An arginine near the end of the target's chain projects from a helix that mixes charged and hydrophobic side chains, and this helix forms most of the site for the nanobody discussed here. The target is a MarR family winged helix-turn-helix transcriptional regulator from Devosiaceae. All structures and outcomes below come from model predictions, not experiments.

Target sequence: MSNSMSALRRLIRANLLFIDHQREINAALMNTFLGVATYCNDPDIKDPLSIKELAKRLDLAPSTVSRHLRYLGHWQRKGVPGMGLVETMRSPHDDRAKHVRLTPEGEALLVRLMRILD

Starting nanobody, numbered sequentially along the chain: EVQLVESGGGLVQPGGSLRLSCTASGMGFRIVAMGWYRQAPGNQRELAATIFRTGEIEYADSVKGRFTISRDKNTVYLQMNSLKPEDTAVYYCHLVISRYGRPFEQYWGQGTQVTVSS

Here is the predicted structure of the unmutated complex.
């Protein structure tokens, strides 16, 4: 069995997992979720990762990432629920600093992704 | 330091029952998911059951209706009923945790032999 073919099949399954959460999801929105899971848990970060810094790592505009975090969060906009996969937290070191983390639902999605991609 | 202590397992006849348990110990983490994987000789390790922090439960199709996973704090239990010879495997406790500022971490138990034989 080719590793290349197995990897492609795993990628298809991972995409289907996201589509099951949101039928019209796109790759940039998926990458913003993955960026939160990957970069916002870095133990060596003394300052919270800003939206600007997250956007730079994802090669996306900061406004795009901000919009994605609303779609992924609790509220897409006033009165319209988001996907509930991420949330903003106050830093324990600085009350004015905020960072993003996964919600319990976002954690479950990531566990399922890890199964597929392993 | 995170540690997993497994117990249960053994030899039973077809139709019998066993109960596995696994306790996660340590400090400074939140349990995202706990569960059981199994590996029969010559096969790859496969999921048997998982319980998420959300309370959601997943079973492999091969064990649905026969196995029941439950969790009490840091201990996960797998009640295995109506056991079949094909359930013979080493069962590994699987733990996924989160810590502030770190990626998700996975931990595996040492494995517990379950043998179903007449």
């Amino acid at each position: 069995m080719s590793n290349s073919m197995s990897a492609l099949r795993r990628l298809i399954r991972a995409n289907l997992l996201f589509i099951d959460h949101q039928r019209e999801i796109n790759a940039a929105l998926m990458n913003t979720f993955l960026g939160v899971a990957t970069y916002c848990n870095d133990p060596d970060i003394k300052d919270p990762l800003s939206i600007k810094e997250l956007a730079k790592r994802l090669d996306l505009a900061p406004s795009t990432v901000s919009r994605h975090l609303r779609y992924l969060g609790h509220w897409q906009r006033k009165g319209v629920p988001g996907m509930g996969l991420v949330e903003t937290m106050r830093s324990p070191h600085d009350d004015r600093a905020k960072h993003v983390r996964l919600t319990p639902e976002g954690e479950a999605l990531l566990v399922r992704l890890m199964r597929i991609l392993d | 330091e995170v540690q997993l202590v497994e117990s249960g397992g053994g030899l039973v006849q077809p139709g019998g029952s066993l109960r596995l348990s696994c306790t996660a110990s340590g400090m400074g983490f939140r349990i995202v998911a706990m569960g059981w994987y199994r590996q029969a000789p010559g096969n790859q390790r496969e999921l048997a059951a998982t319980i998420f922090r959300t309370g959601e439960i997943e079973y492999a199709d091969s064990v649905k209706g026969r196995f029941t996973i439950s969790r009490d704090k840091n201990t996960v239990y797998l009640q295995m009923n109506s056991l079949k010879p094909e359930d013979t495997a080493v069962y590994y406790c699987h733990l996924v945790i989160s810590r502030y500022g770190r990626p998700f971490e996975q931990y595996w138990g040492q494995g517990t032999q379950v043998t179903v034989s007449s």

Each candidate makes substitutions in the running best, initially this nanobody.

The first candidate, F to H at position 104 in CDR3, is predicted to bind worse. The phenylalanine lies against target E107, L110 and M114, whereas with histidine the binder cannot be placed reliably. A smaller, more polar ring probably suits this largely hydrophobic patch less well.

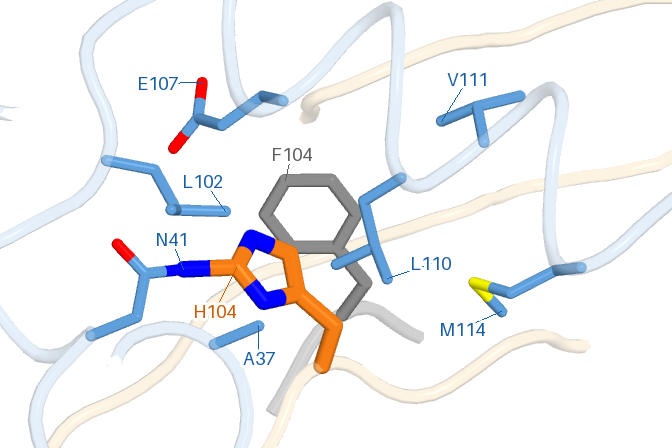
F to H at position 104, with the old side chain gray, the new one orange and target residues, including E107, L110 and M114, blue. In every panel, a dashed line is a polar contact in that particular model; only those that persist from model to model count as bonds in the text.

Combining F to L at position 52 in CDR2 with R to S at position 102 in CDR3 is inferior by the score. Binder F52 covers target A108, V111 and R112, while binder R102 touches target P43 and hydrogen-bonds to N41, backbone to backbone. The new complex is uncertain, and either substitution could be responsible.

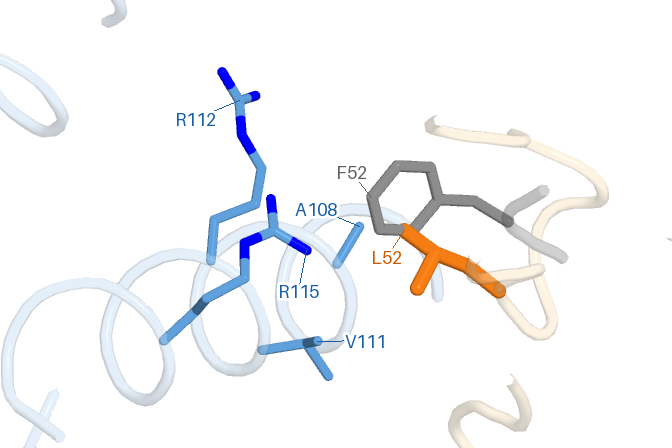
F to L at position 52, beside target A108, V111 and R112.

With F to Y at position 52, the nanobody is predicted to bind better. The ring keeps its contacts, and the tyrosine adds a hydrogen bond to target R115, although binder T50 loses its own bond to that arginine. Tyrosine plausibly serves both the nonpolar surface and its charged rim. Y52 joins the running best.

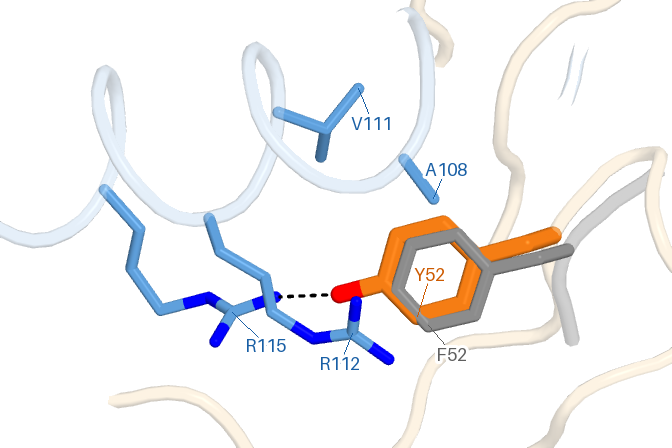
F to Y at position 52, beside target V111, R112 and R115.

E to W at position 58 in CDR2, with Q to F at position 106 in CDR3, is far inferior by the score. Binder E58 forms salt bridges with target R112 and R115, while binder Q106 only grazes target M114. No reliable pose emerges, and losing the charge pairing is a likely but unisolated cause.

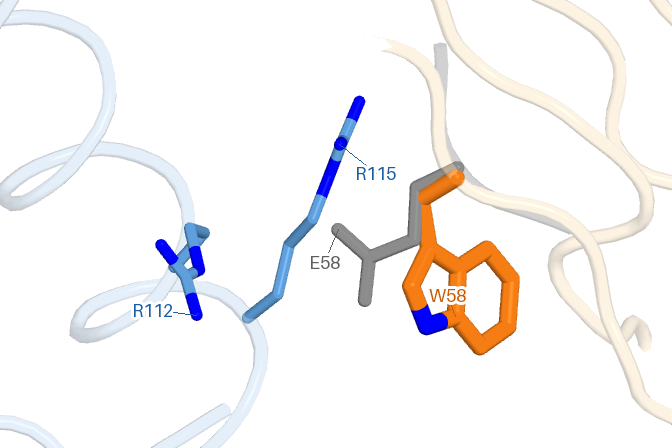
E to W at position 58, with target R112 and R115.

A candidate carrying V to K at position 32 in CDR1 and V to W at position 96 in CDR3 is predicted to bind far worse. The valines rest against target E107 and V111, respectively. Longer side chains may not fit there, though the modelled complex is too uncertain to show it.

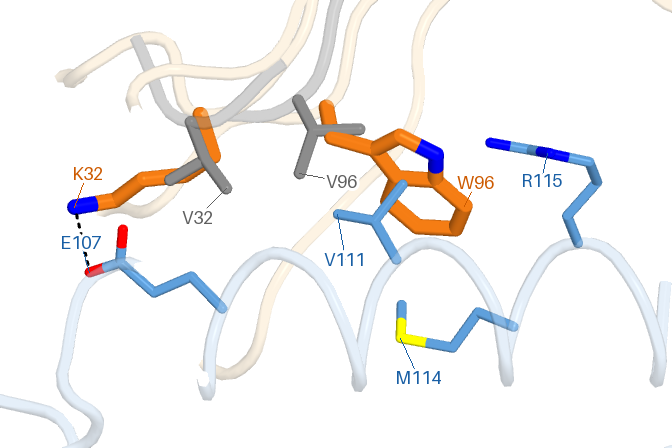
V to W at position 96 and V to K at position 32, near target E107 and V111.

T to S at position 54 in CDR2 is superior by the score and is carried forward. Both side chains touch target P104 and E105, so the contacts do not explain why dropping a methyl group helps.

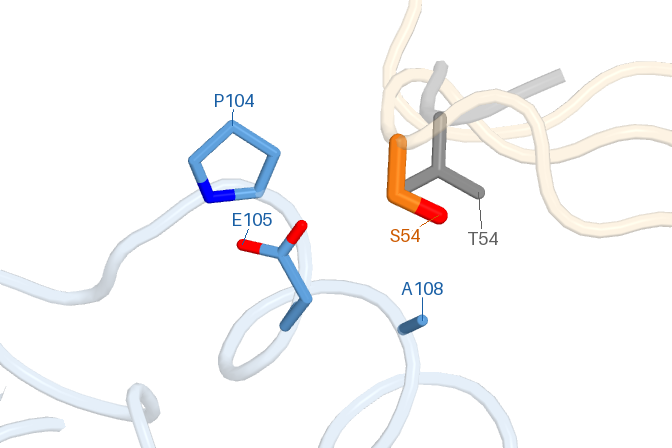
T to S at position 54, beside target P104 and E105.

Pairing R to Y at position 53 in CDR2 with F to N at position 104 gives far worse predicted binding. It removes the charge that bridges binder R53 to target E107, along with the ring against target L110 and M114. Either loss could account for the unresolved pose.

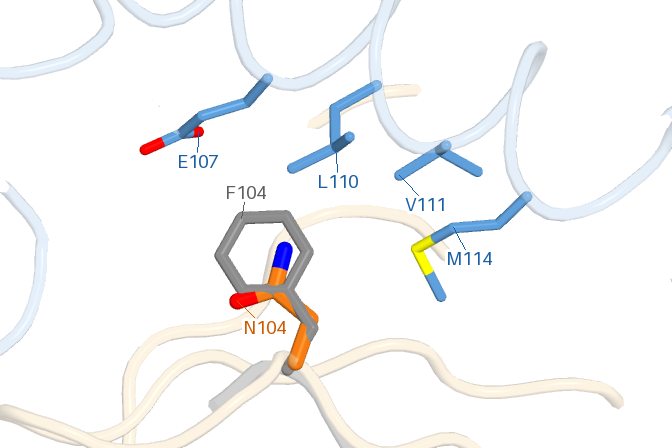
F to N at position 104, laid onto the earlier pose near target E107, L110 and M114.

On its own, R to F at position 53 is inferior by the score. Phenylalanine still meets target P104, but the salt bridge to E107 disappears, and binder Q106 loses contact with target M114. This suggests that the arginine contributes charge as well as bulk.

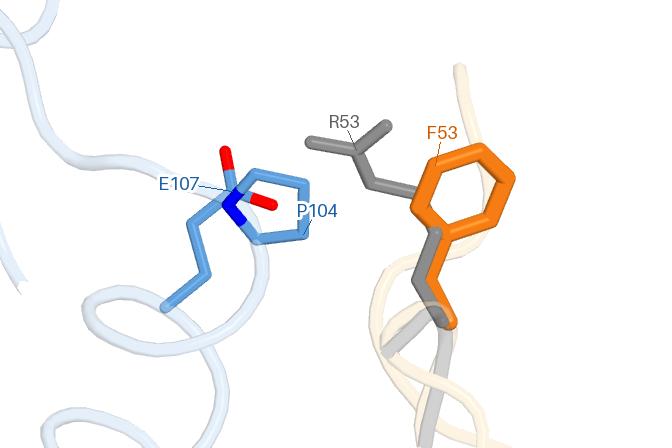
R to F at position 53, with target P104 and E107.

S to V at position 54 plus Y to W at position 100 in CDR3 is predicted to bind much worse. In the running best, the serine sits against target P104 and E105, and the tyrosine against P43 in a target loop. The candidate has no dependable pose to compare.

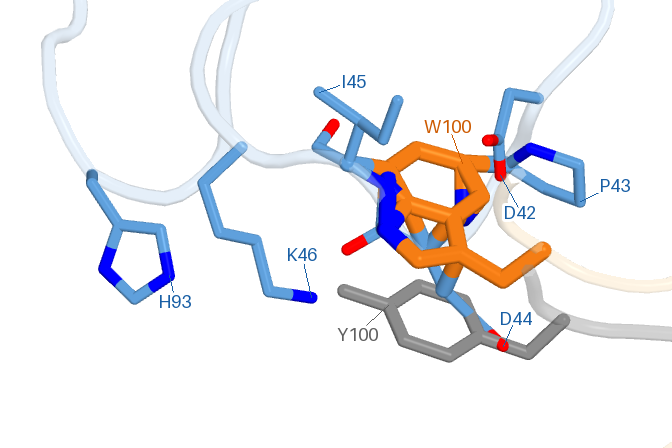
Y to W at position 100, near target D42, P43 and D44.

Next, V to R at position 32 with Y to F at position 100 proves far inferior by the score. The original residues contact target E107 and P43, respectively, and their replacements cannot be located with confidence. Arginine might seem a natural partner for E107, but opposite charges help only if the side chain fits.

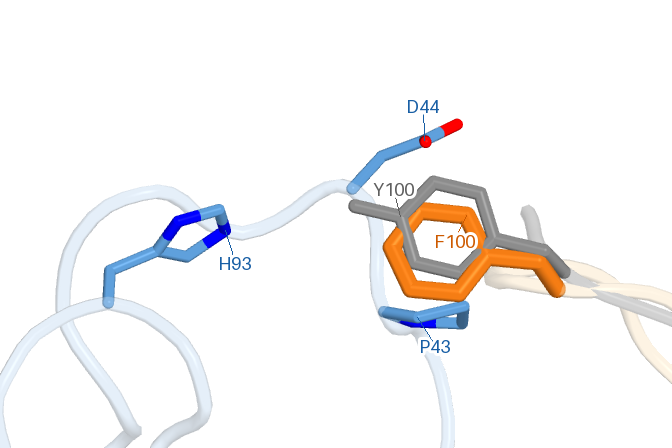
Y to F at position 100, laid onto the earlier pose near target P43, D44 and H93.

Predicted binding is far worse with V to Y at position 32 and G to Y at position 101 in CDR3. Binder V32 leans on target E107, and the glycine just brushes target D42, P43 and D44. Crowding by either ring is plausible, but the new arrangement is unclear.

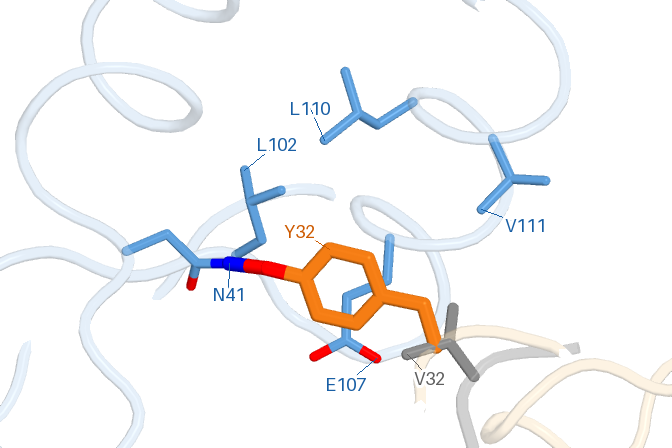
V to Y at position 32, near target E107, L110 and V111.

Taken alone, S to V at position 54 is far inferior by the score. The fit against target P104 and E105 gives way to an uncertain pose, so valine could by itself explain the earlier result with W100. Because the similarly sized threonine is tolerated, the missing hydroxyl may matter more than bulk.

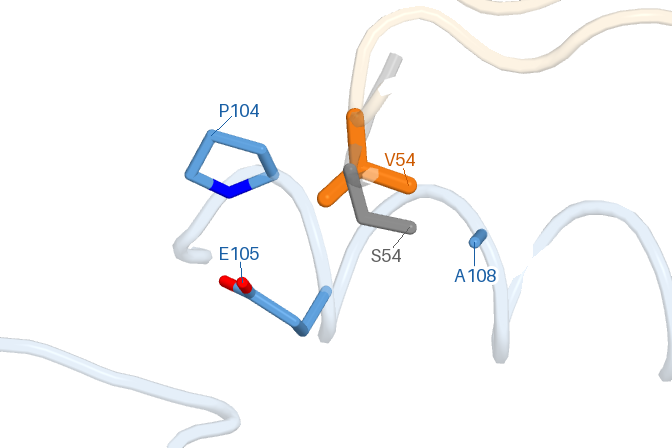
S to V at position 54, beside target P104, E105 and A108.

The candidate with G to R at position 101 and F to Y at position 104 is predicted to bind better. Where glycine only skims the target loop, arginine forms a salt bridge with target D47. Binder Y104 stays against target E107 and L110, also reaches A37, N41 and L102, and hydrogen-bonds to N41 and E107. Target M114 now meets binder V96 instead of the ring. Either substitution could supply the gain, and both are kept.

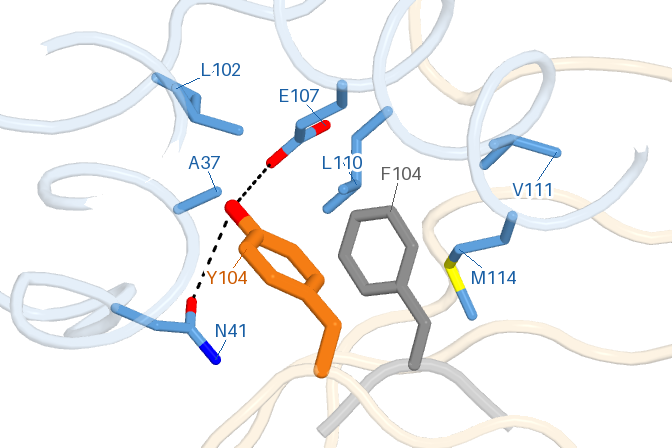
F to Y at position 104, among target A37, N41, L102, E107 and L110.

S to K at position 98 and Y to P at position 100, both in CDR3, are together superior by the score and enter the running best. The serine lightly touches target N41 and P43, and the tyrosine lies against target D42 and K46, whereas their replacements merely graze D42. These contacts do not explain the gain. A stiffer CDR3 or added positive charge near an acidic loop might.

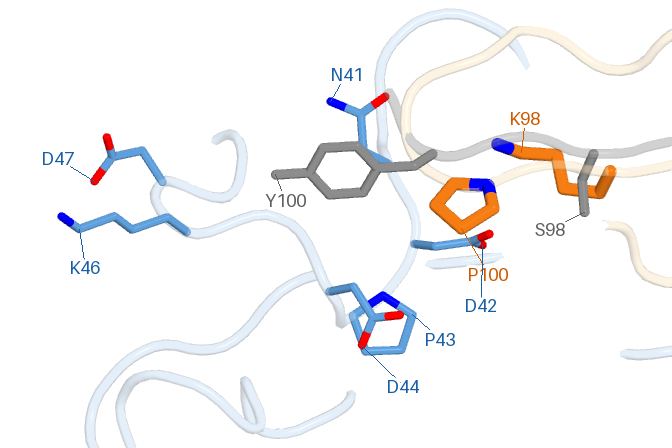
Y to P at position 100 and S to K at position 98, near target N41, D42 and K46.

R to D at position 101 with Y to P at position 104 is predicted to bind far worse. Position 101 trades contact with target I45 for glancing contact with Y39 and R57. The proline meets target A37, L110 and M114 but lacks the tyrosine's hydrogen bond to E107. The whole binder shifts: its R30 switches salt bridges from target E107 to D44, and its L47 and Y52 lose target R115 and R112, respectively. New contacts elsewhere with target T38 and the M114 backbone apparently do not compensate.

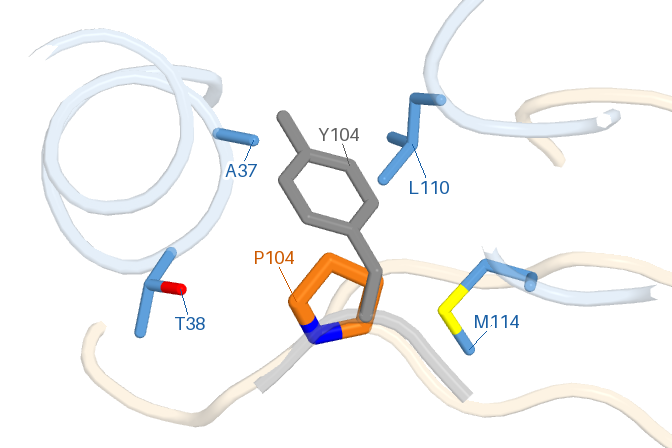
Y to P at position 104, with the old binder laid onto the new pose near target A37, L110 and M114.

Y to D at position 52 is much inferior by the score. The ring spanning target A108, V111 and R112 is gone, and no convincing pose remains. Even with target arginines nearby, negative charge seems a poor replacement for aromatic surface.

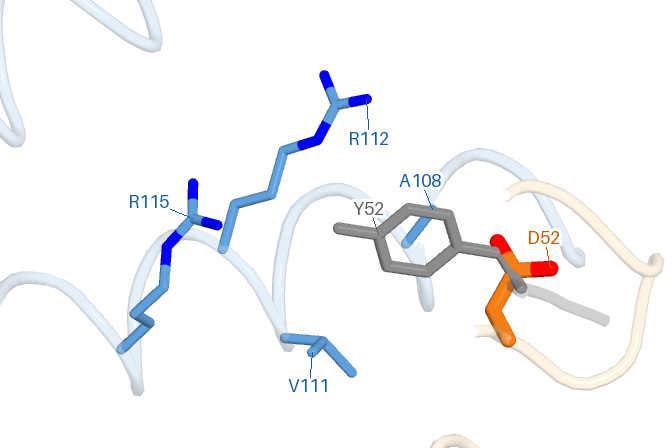
Y to D at position 52, beside target V111, R112 and R115.

V to S at position 32 together with Y to R at position 52 gives far worse predicted binding. It removes the valine against target E107 and the tyrosine bonded to target R115, leaving the placement uncertain. Repulsion from target R112 and R115 may contribute, but the two substitutions cannot be separated.

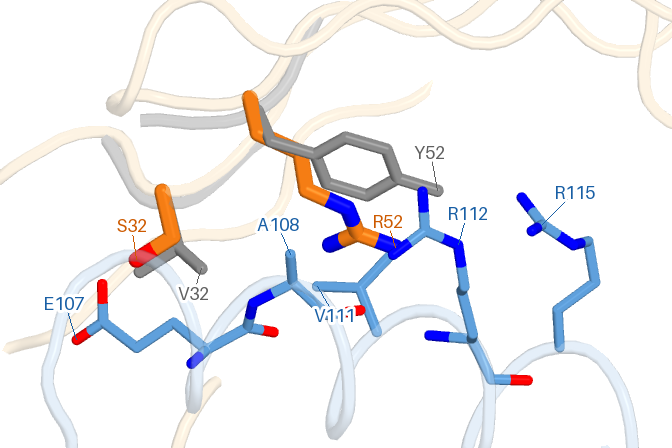
Y to R at position 52 and V to S at position 32, laid onto the earlier pose near target E107, V111 and R115.

The overall best carries Y52, S54, K98, P100, R101 and Y104. It has a confidently modelled interface and is predicted to bind far better than the start.

Final sequence: EVQLVESGGGLVQPGGSLRLSCTASGMGFRIVAMGWYRQAPGNQRELAATIYRSGEIEYADSVKGRFTISRDKNTVYLQMNSLKPEDTAVYYCHLVIKRPRRPYEQYWGQGTQVTVSS

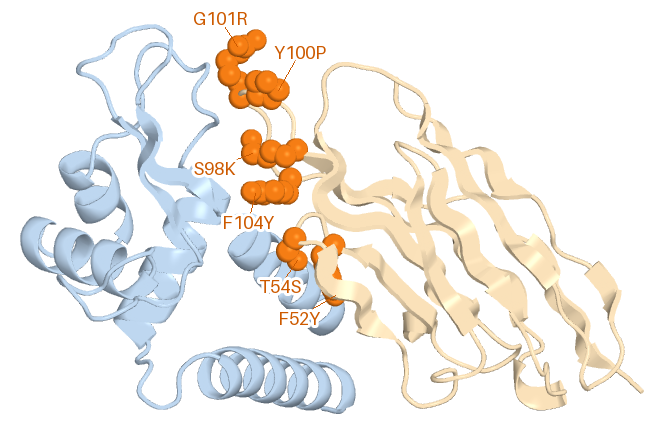
The final complex, with the target pale blue, the binder pale orange and side chains that differ from the start as orange spheres.

Against this target, the predictions favor aromatic residues at binder positions 52 and 104. Tyrosine at 52 covers target A108, V111 and R112 while bonding to R115. Tyrosine at 104, favored jointly with binder R101, covers target L102 and L110 while bonding to E107. Complementary charges surround these rings: binder R30 and R53 face target E107, binder E56 and E58 face target R112, and E58 also reaches target R115. Position 54 does best with a small hydroxyl side chain, and binder K98 and P100 are favored as a pair.

The predictions argue against removing either ring, dropping the charge at 53 or putting valine at 54. They also favor keeping binder E58 and the compact valines at 32 and 96, although that evidence comes only from paired substitutions.